# A nanobody meets bacterial DNA primase

Let's begin with a tyrosine. It sits on a helix of our target, bacterial DNA primase, offering a binder both a ring to lean on and a hydroxyl for hydrogen bonding. The site also includes several glutamates on helices and a loop carrying an aspartate and two serines.

Here is the target, possibly just one domain of the enzyme: MEPQVIHLDIAKMPLTDFMKALGQEHPVAADGDLRIYNSPYDSSAKGTMVINVRTNLWRDTKSGANGGIYDLAYEMTGCANKSELNRYIAGEMNALQKKQLKAEEKTEPPKPKRKMRL

And here is our starting nanobody: ELQLVESGGGLVQAGGSLTVSCAASGFLLRHFYMGWSRQAPGKERELVAGINVFGGADYADTVKGRFTISRDNAKNTLYLQMNSLKPEDTAMYYCARPRGGRGMNDLSSWYWGQGTQVTVSG

Here is the predicted structure of the unmutated complex.
């Protein structure tokens, strides 16, 4: 059974999880509610993406671009249509979720052995 | 660092076919709109083909039905198959990517490769 990512409220998905889907597993710095990343769409812009994990909003300190998850998906894809943006985000988050479930299965501790009772 | 490296250009007779390729590095193709542009001597650069993140392709009217854009996300490579080539298709062909959604309508702002020359004789 595959997880049903389409049941998630995309607008409430953490931007930090979306950054993992975009290939940035960890921020390059953190300070309080802020997480600092390299730009996922401007490969020359290092340390310019600021995400506030409390508000779930981002800002690009180089360009001044800002917003939520739909705005970031727009900067990635150029798709201005909300339905296309939903499809893109859901597809990337579903792929991330599958990847994380496989990693968790690989690292789960073995079940404790049970001794036979007589 | 972002790089776009075109290859596969050459000399071909009118009516012939040629495929050009673009190897991308520093980003993953699957997340971006990608395009092929061309520039002939003394002419403005024009976008001849584009492909969105879902594989939907758009073409300039001058190449529609003859050119096919495609990508291989596993190889991070963009392709342009050119069939029924005409002398007026002679140009330098460039792989291109927008800087972001804000730059979609400003082709001059896109990231560009060095180009590969296509020359159609006859």
């Amino acid at each position: 059974m595959e997880p049903q990512v389409i049941h998630l409220d995309i607008a409430k998905m953490p931007l930090t999880d979306f950054m993992k889907a975009l290939g940035q597993e960890h921020p390059v710095a953190a300070d309080g509610d802020l997480r600092i990343y390299n730009s996922p769409y401007d490969s020359s812009a290092k340390g310019t993406m600021v995400i506030n994990v409390r508000t779930n909003l981002w800002r690009d300190t180089k360009s001044g671009a800002n917003g939520g998850i739909y705005d970031l998906a727009y900067e990635m894809t150029g798709c201005a249509n909300k339905s296309e943006l939903n499809r893109y985000i859901a597809g990337e988050m579903n792929a991330l979720q599958k990847k994380q479930l496989k990693a968790e299965e690989k690292t789960e501790p073995p079940k404790p052995k049970r001794k036979m009772r007589l | 660092e972002l790089q776009l490296v075109e290859s596969g250009g050459g000399l071909v007779q009118a009516g012939g076919s040629l495929t050009v390729s673009c190897a991308a590095s520093g980003f993953l193709l699957r997340h971006f709109y990608m395009g092929w542009s061309r520039q002939a001597p003394g002419k403005e650069r024009e976008l001849v083909a584009g492909i969105n993140v879902f594989g939907g392709a758009d073409y300039a009217d001058t190449v529609k039905g003859r050119f096919t854009i495609s990508r291989d996300n596993a190889k991070n490579t963009l392709y342009l198959q050119m069939n029924s080539l005409k002398p007026e298709d002679t140009a330098m062909y460039y792989c291109a990517r927008p800087r972001g959604g804000r730059g979609m309508n400003d082709l001059s702002s896109w990231y560009w490769g060095q180009g590969t020359q296509v020359t159609v004789s006859g």

Numbering runs sequentially along each chain, with no antibody scheme. Every structure and every change in binding I describe comes from computation, and none has been measured.

## The binding loops against the helices

Our first mutant is G101A, in CDR3, where the backbone of the nanobody's Gly101 hydrogen-bonds to target Tyr74 and Glu75. The edit is computed to be strongly unfavorable, and no reliable bound structure emerges. Perhaps an added methyl is hard to accommodate with the loops arranged as they are in this design.

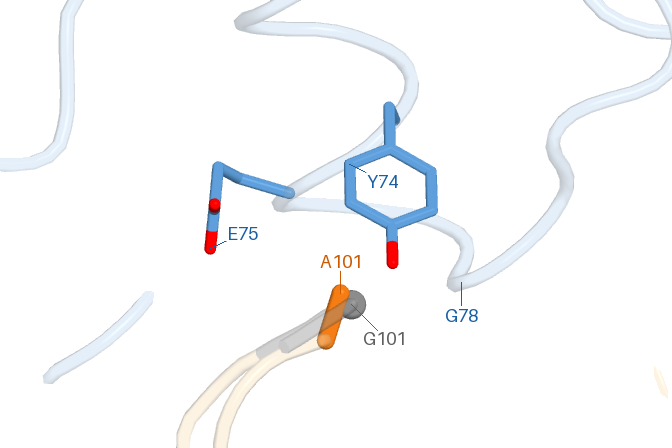
G101A beside target Tyr74, Glu75 and Gly78, with the old side chain gray, the new one orange and target residues blue. Each close-up shows one of several predicted models, with close polar atoms joined by dashes; the text goes by what most predictions agree on, which may be fewer bonds.

Now take F54T, in CDR2. The nanobody's Phe54 rests against target Glu84, Arg87 and our tyrosine, Tyr88. This mutant is expected to be a much weaker binder and cannot be placed with confidence. Threonine is probably too small to cover that helical face.

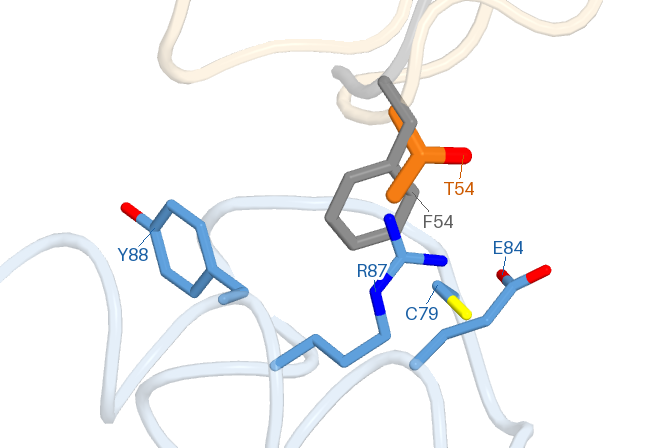
F54T with target Glu84, Arg87 and Tyr88.

In CDR1, H31R replaces a histidine that lies against target Leu22, Met76 and Glu92 and hydrogen-bonds to Tyr88. The edit is predicted to be harmless, with no real gain, so histidine stays. Arginine keeps the packing, bonds to Tyr88 through its own backbone, reaches the backbones of target Ala21 and Leu22, and forms a salt bridge with Glu92. Nanobody Val53 also meets Tyr88. The cost of ordering a long, flexible side chain may cancel these additions.

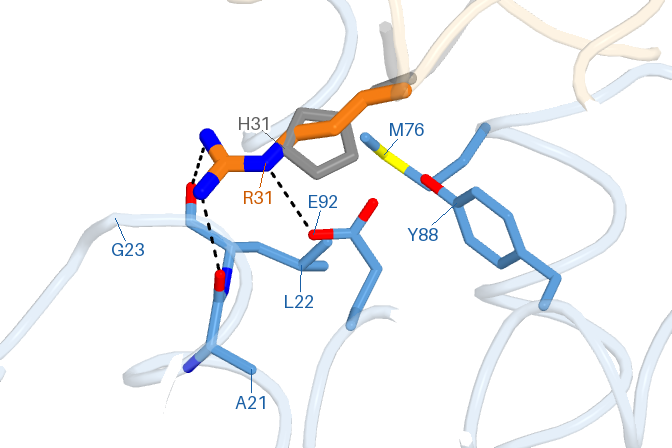
H31R among target Ala21, Leu22, Met76, Tyr88 and Glu92.

G101F returns us to the glycine whose backbone holds target Tyr74 and Glu75. It is expected to hurt badly, and the complex becomes uncertain. A bulky ring plausibly obstructs the close approach of the two backbones.

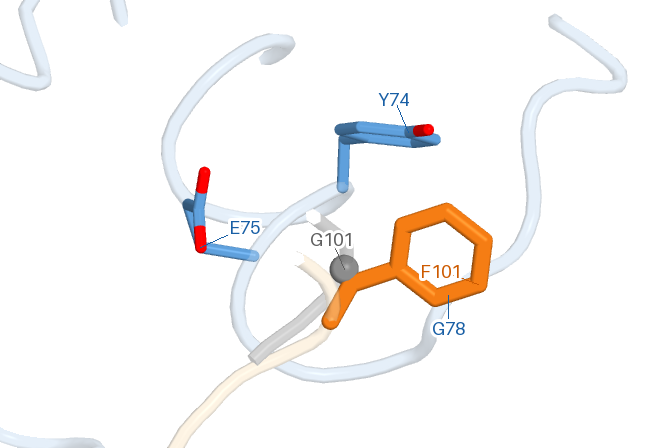
G101F next to target Tyr74, Glu75 and Gly78.

What about F54N, an amide in place of the ring on target Glu84, Arg87 and Tyr88? It is predicted to be very harmful, leaving no dependable pose. Like threonine, asparagine is small and polar, and likely cannot replace a broad nonpolar surface.

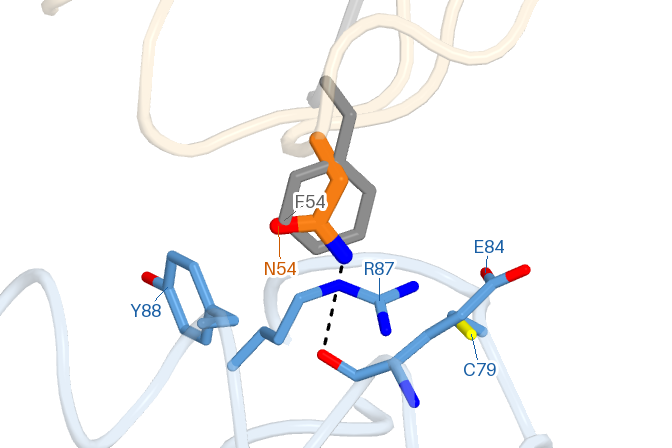
F54N facing target Glu84, Arg87 and Tyr88.

## Around CDR3 and CDR1

S109Y changes a CDR3 serine that has no consistent contact with the target. The edit is computed to be highly unfavorable, with no trustworthy bound arrangement. The contacts don't explain this one.

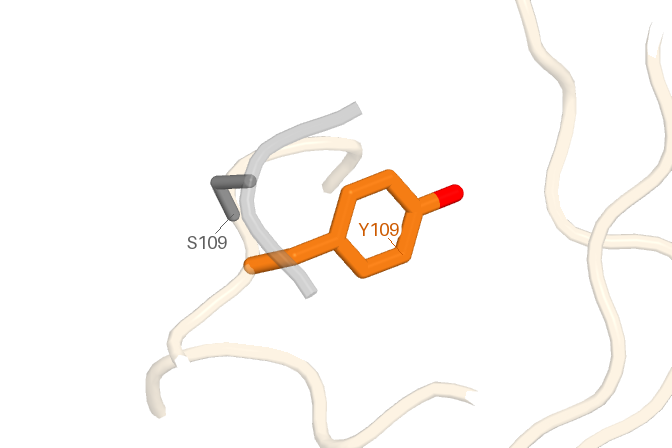
S109Y, with no target residue near enough to be drawn.

With R30Y, we exchange the CDR1 arginine that forms a salt bridge with target Glu92. The result is expected to be a far weaker binder, and its position on the target is unresolved. Tyrosine carries no positive charge, so losing that pairing is the likely cause.

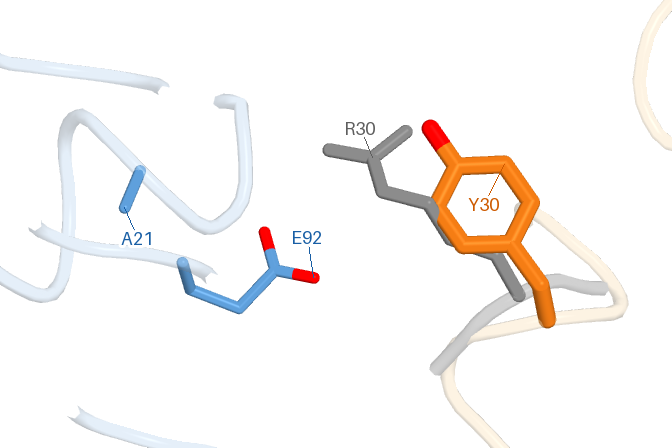
R30Y laid onto the earlier design's pose, near target Ala21 and Glu92.

Further along CDR1 comes Y33P, at a tyrosine that only grazes target Thr77. This edit is expected to help, and the mutant becomes the best design so far. Proline packs against Thr77, and nanobody Val53 gains contact with target Tyr88. Nanobody His31 now bonds to Tyr88 through its backbone and trades packing on target Glu92 for a hydrogen bond. Proline's compact, rigid ring may settle CDR1 into a better-fitting shape.

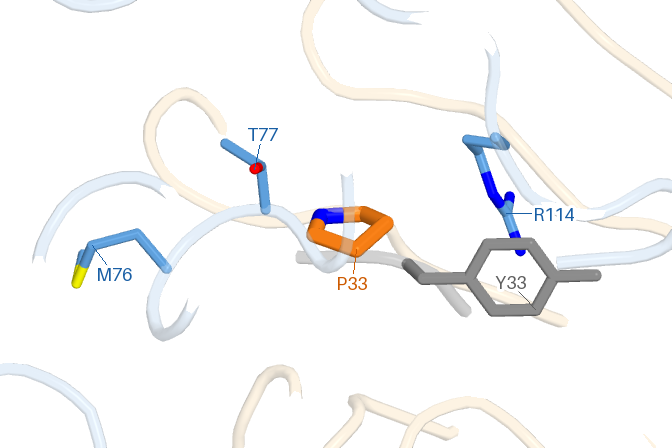
Y33P with target Met76, Thr77 and Arg114.

## The stretch from target Tyr74 to Gly78

Carrying Pro33 forward, we meet G101A again, at the glycine bonded to target Tyr74 and Glu75. Here it is computed to be favorable, and Ala101 joins the best design so far. The pose shifts: alanine packs against both residues and keeps the backbone bonds to Glu75, though not to Tyr74, while nanobody Arg99 gains a hydrogen bond to target Ser44. Only position 33 distinguishes this mutant from our first, so proline seems to allow a fit in which the methyl is useful.

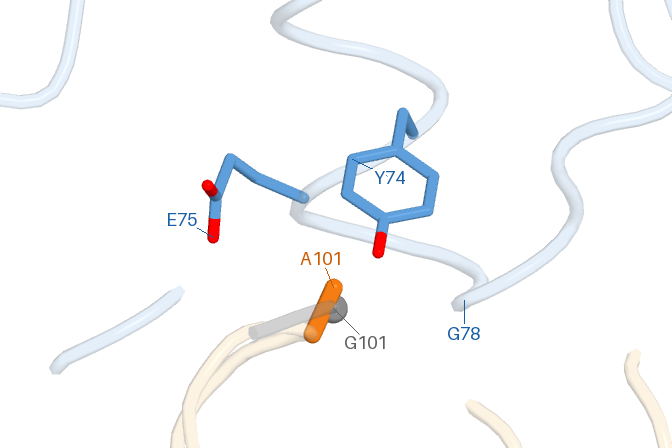
G101A beside target Tyr74, Glu75 and Gly78.

M104Q alters a CDR3 methionine that now just brushes target Thr77 and Gly78. The edit is predicted to be neutral and is not kept. Although the nanobody moves, glutamine makes the same glancing contacts, suggesting that this side chain contributes little.

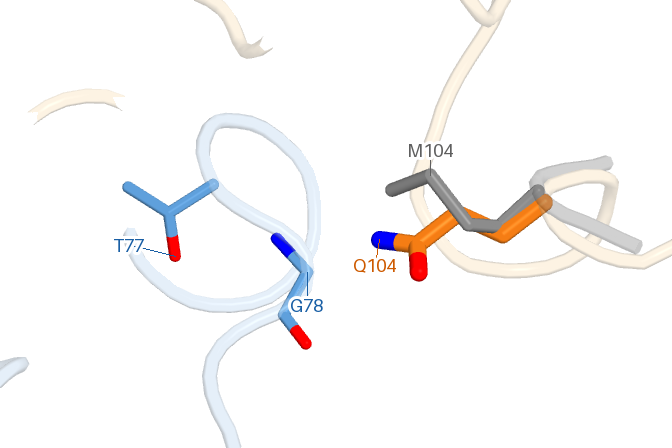
M104Q near target Thr77 and Gly78.

Next, P33Q replaces the nanobody proline lying against target Thr77. It is expected to hurt severely, and no convincing complex is found. Both glutamine and tyrosine fare worse than proline here, which points toward backbone constraint or compactness as the useful property.

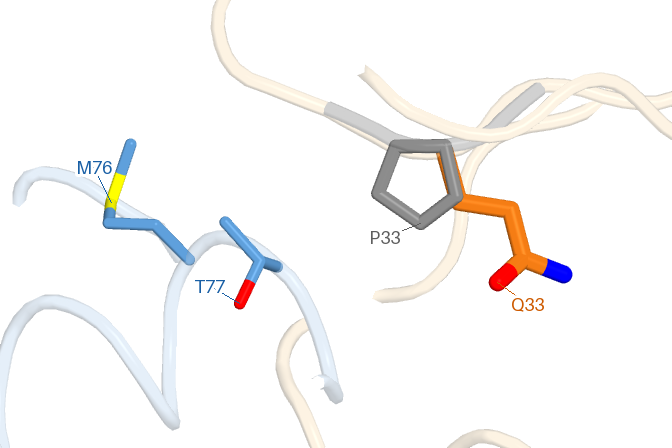
P33Q alongside target Met76 and Thr77.

## The loop around target Asp42

F32M edits the CDR1 phenylalanine that touches both target Tyr41 in the loop and Met76 on a helix. We get an expected binder of about equal strength, so Phe32 remains. Methionine reaches both partners in a shifted pose, and nonpolar bulk may be all this spot requires.

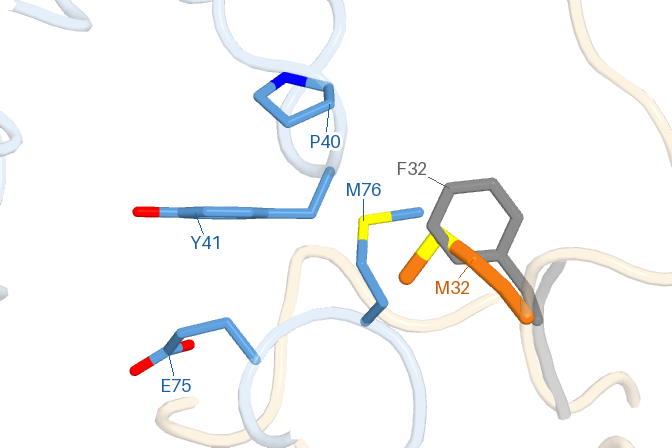
F32M with target Pro40, Tyr41, Glu75 and Met76.

Y111F removes the hydroxyl from a CDR3 tyrosine that currently hydrogen-bonds to target Asp42 and Ser43, including the serine's backbone. The edit is predicted to be harmless but no improvement, and tyrosine stays. The pose adjusts and phenylalanine rests on Asp42. Those hydrogen bonds may be worth little more than the ones water could supply.

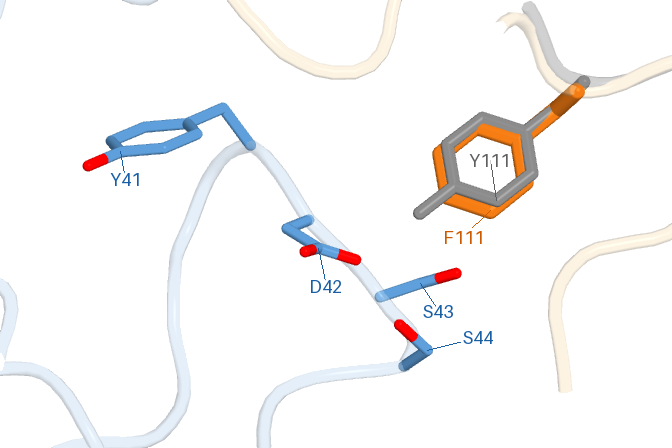
Y111F beside target Tyr41, Asp42, Ser43 and Ser44.

## Across the site, from helices to loop

F54M puts methionine where the CDR2 ring covers target Glu84, Arg87 and Tyr88. This is computed to be strongly unfavorable. Methionine touches the same residues in a shifted pose, so the contacts alone don't explain the loss. Taken with threonine and asparagine, it suggests a need for a flat aromatic face. Notice how differently the same substitution behaves at nanobody position 32.

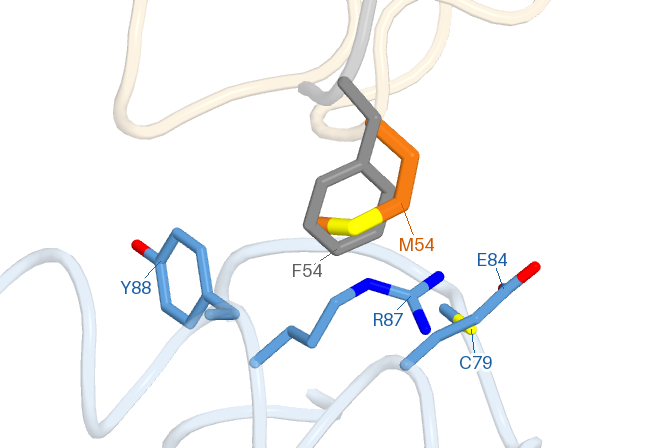
F54M against target Glu84, Arg87 and Tyr88.

M104N revisits the nanobody methionine that skims target Thr77 and Gly78. It is expected neither to help nor to hurt, and Met104 is retained. The pose moves, and the shorter asparagine keeps only a faint contact with Gly78. Again, this position appears peripheral.

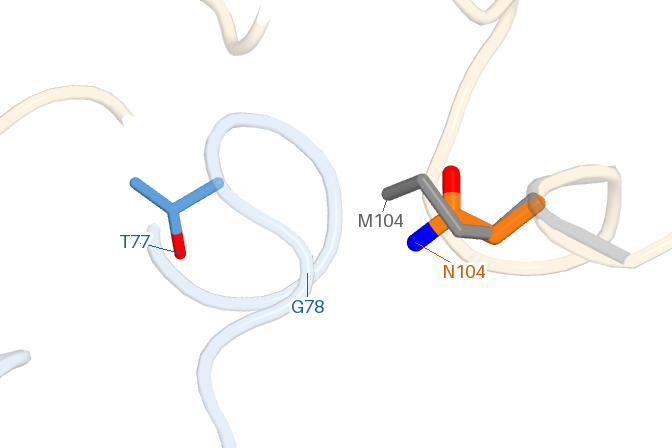
M104N near target Thr77 and Gly78.

R99M replaces the CDR3 arginine that packs and forms a salt bridge with target Asp42 and hydrogen-bonds to Ser44. The mutant is expected to be a stronger binder and becomes the best design so far. Methionine lies against target Asp42 and Ser43 as the pose shifts. Meanwhile, nanobody Arg102 loses its salt bridge to target Glu75, and nanobody Tyr111 loses its bonds to Asp42 and the Ser43 backbone. The contacts don't readily explain a gain, though methionine may pack here without the cost of stripping water from arginine's charge.

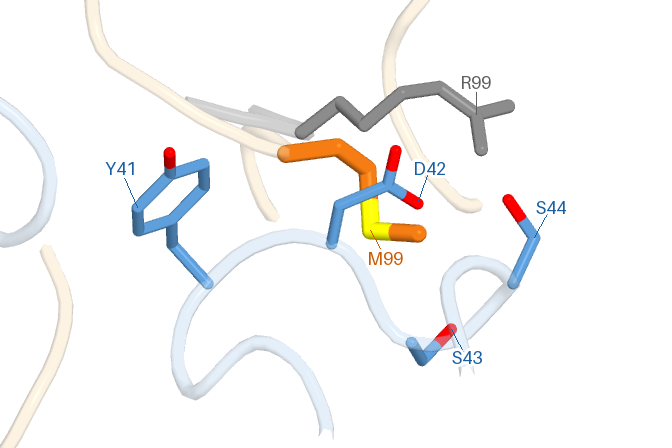
R99M with target Tyr41, Asp42, Ser43 and Ser44.

## The whole interface

The best design overall carries Y33P, R99M and G101A. Its interface is confidently modelled, and it is expected to be a much stronger binder than the starting nanobody.

Here is its sequence: ELQLVESGGGLVQAGGSLTVSCAASGFLLRHFPMGWSRQAPGKERELVAGINVFGGADYADTVKGRFTISRDNAKNTLYLQMNSLKPEDTAMYYCARPMGARGMNDLSSWYWGQGTQVTVSG

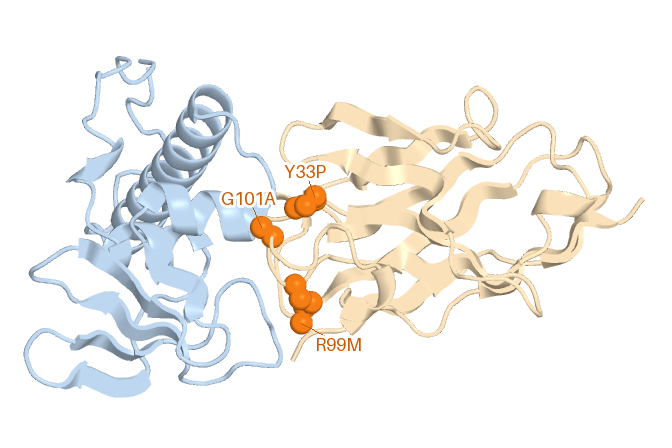
The whole final complex, with the target pale blue, the nanobody pale orange and the side chains that differ from the start as orange spheres.

So what does this target want from a binder? The predictions favor an aromatic ring at nanobody position 54, covering target Glu84, Arg87 and Tyr88, and arginine at 30, paired with target Glu92. They favor proline at 33 against target Thr77 and, with that proline present, alanine at 101, its backbone bonded to target Glu75. At 99, beside target Asp42, they prefer methionine to arginine despite the neighboring negative charge.

Other nanobody positions look more forgiving: histidine or arginine at 31, phenylalanine or methionine at 32, tyrosine or phenylalanine at 111, and methionine or an amide at 104. The predictions argue against small polar or flexible side chains at 54, glutamine at 33 and, at least in the starting design, phenylalanine at 101 or tyrosine at 30 or 109. Overall, they seem to favor close packing and well-shaped loops over simply adding polar contacts.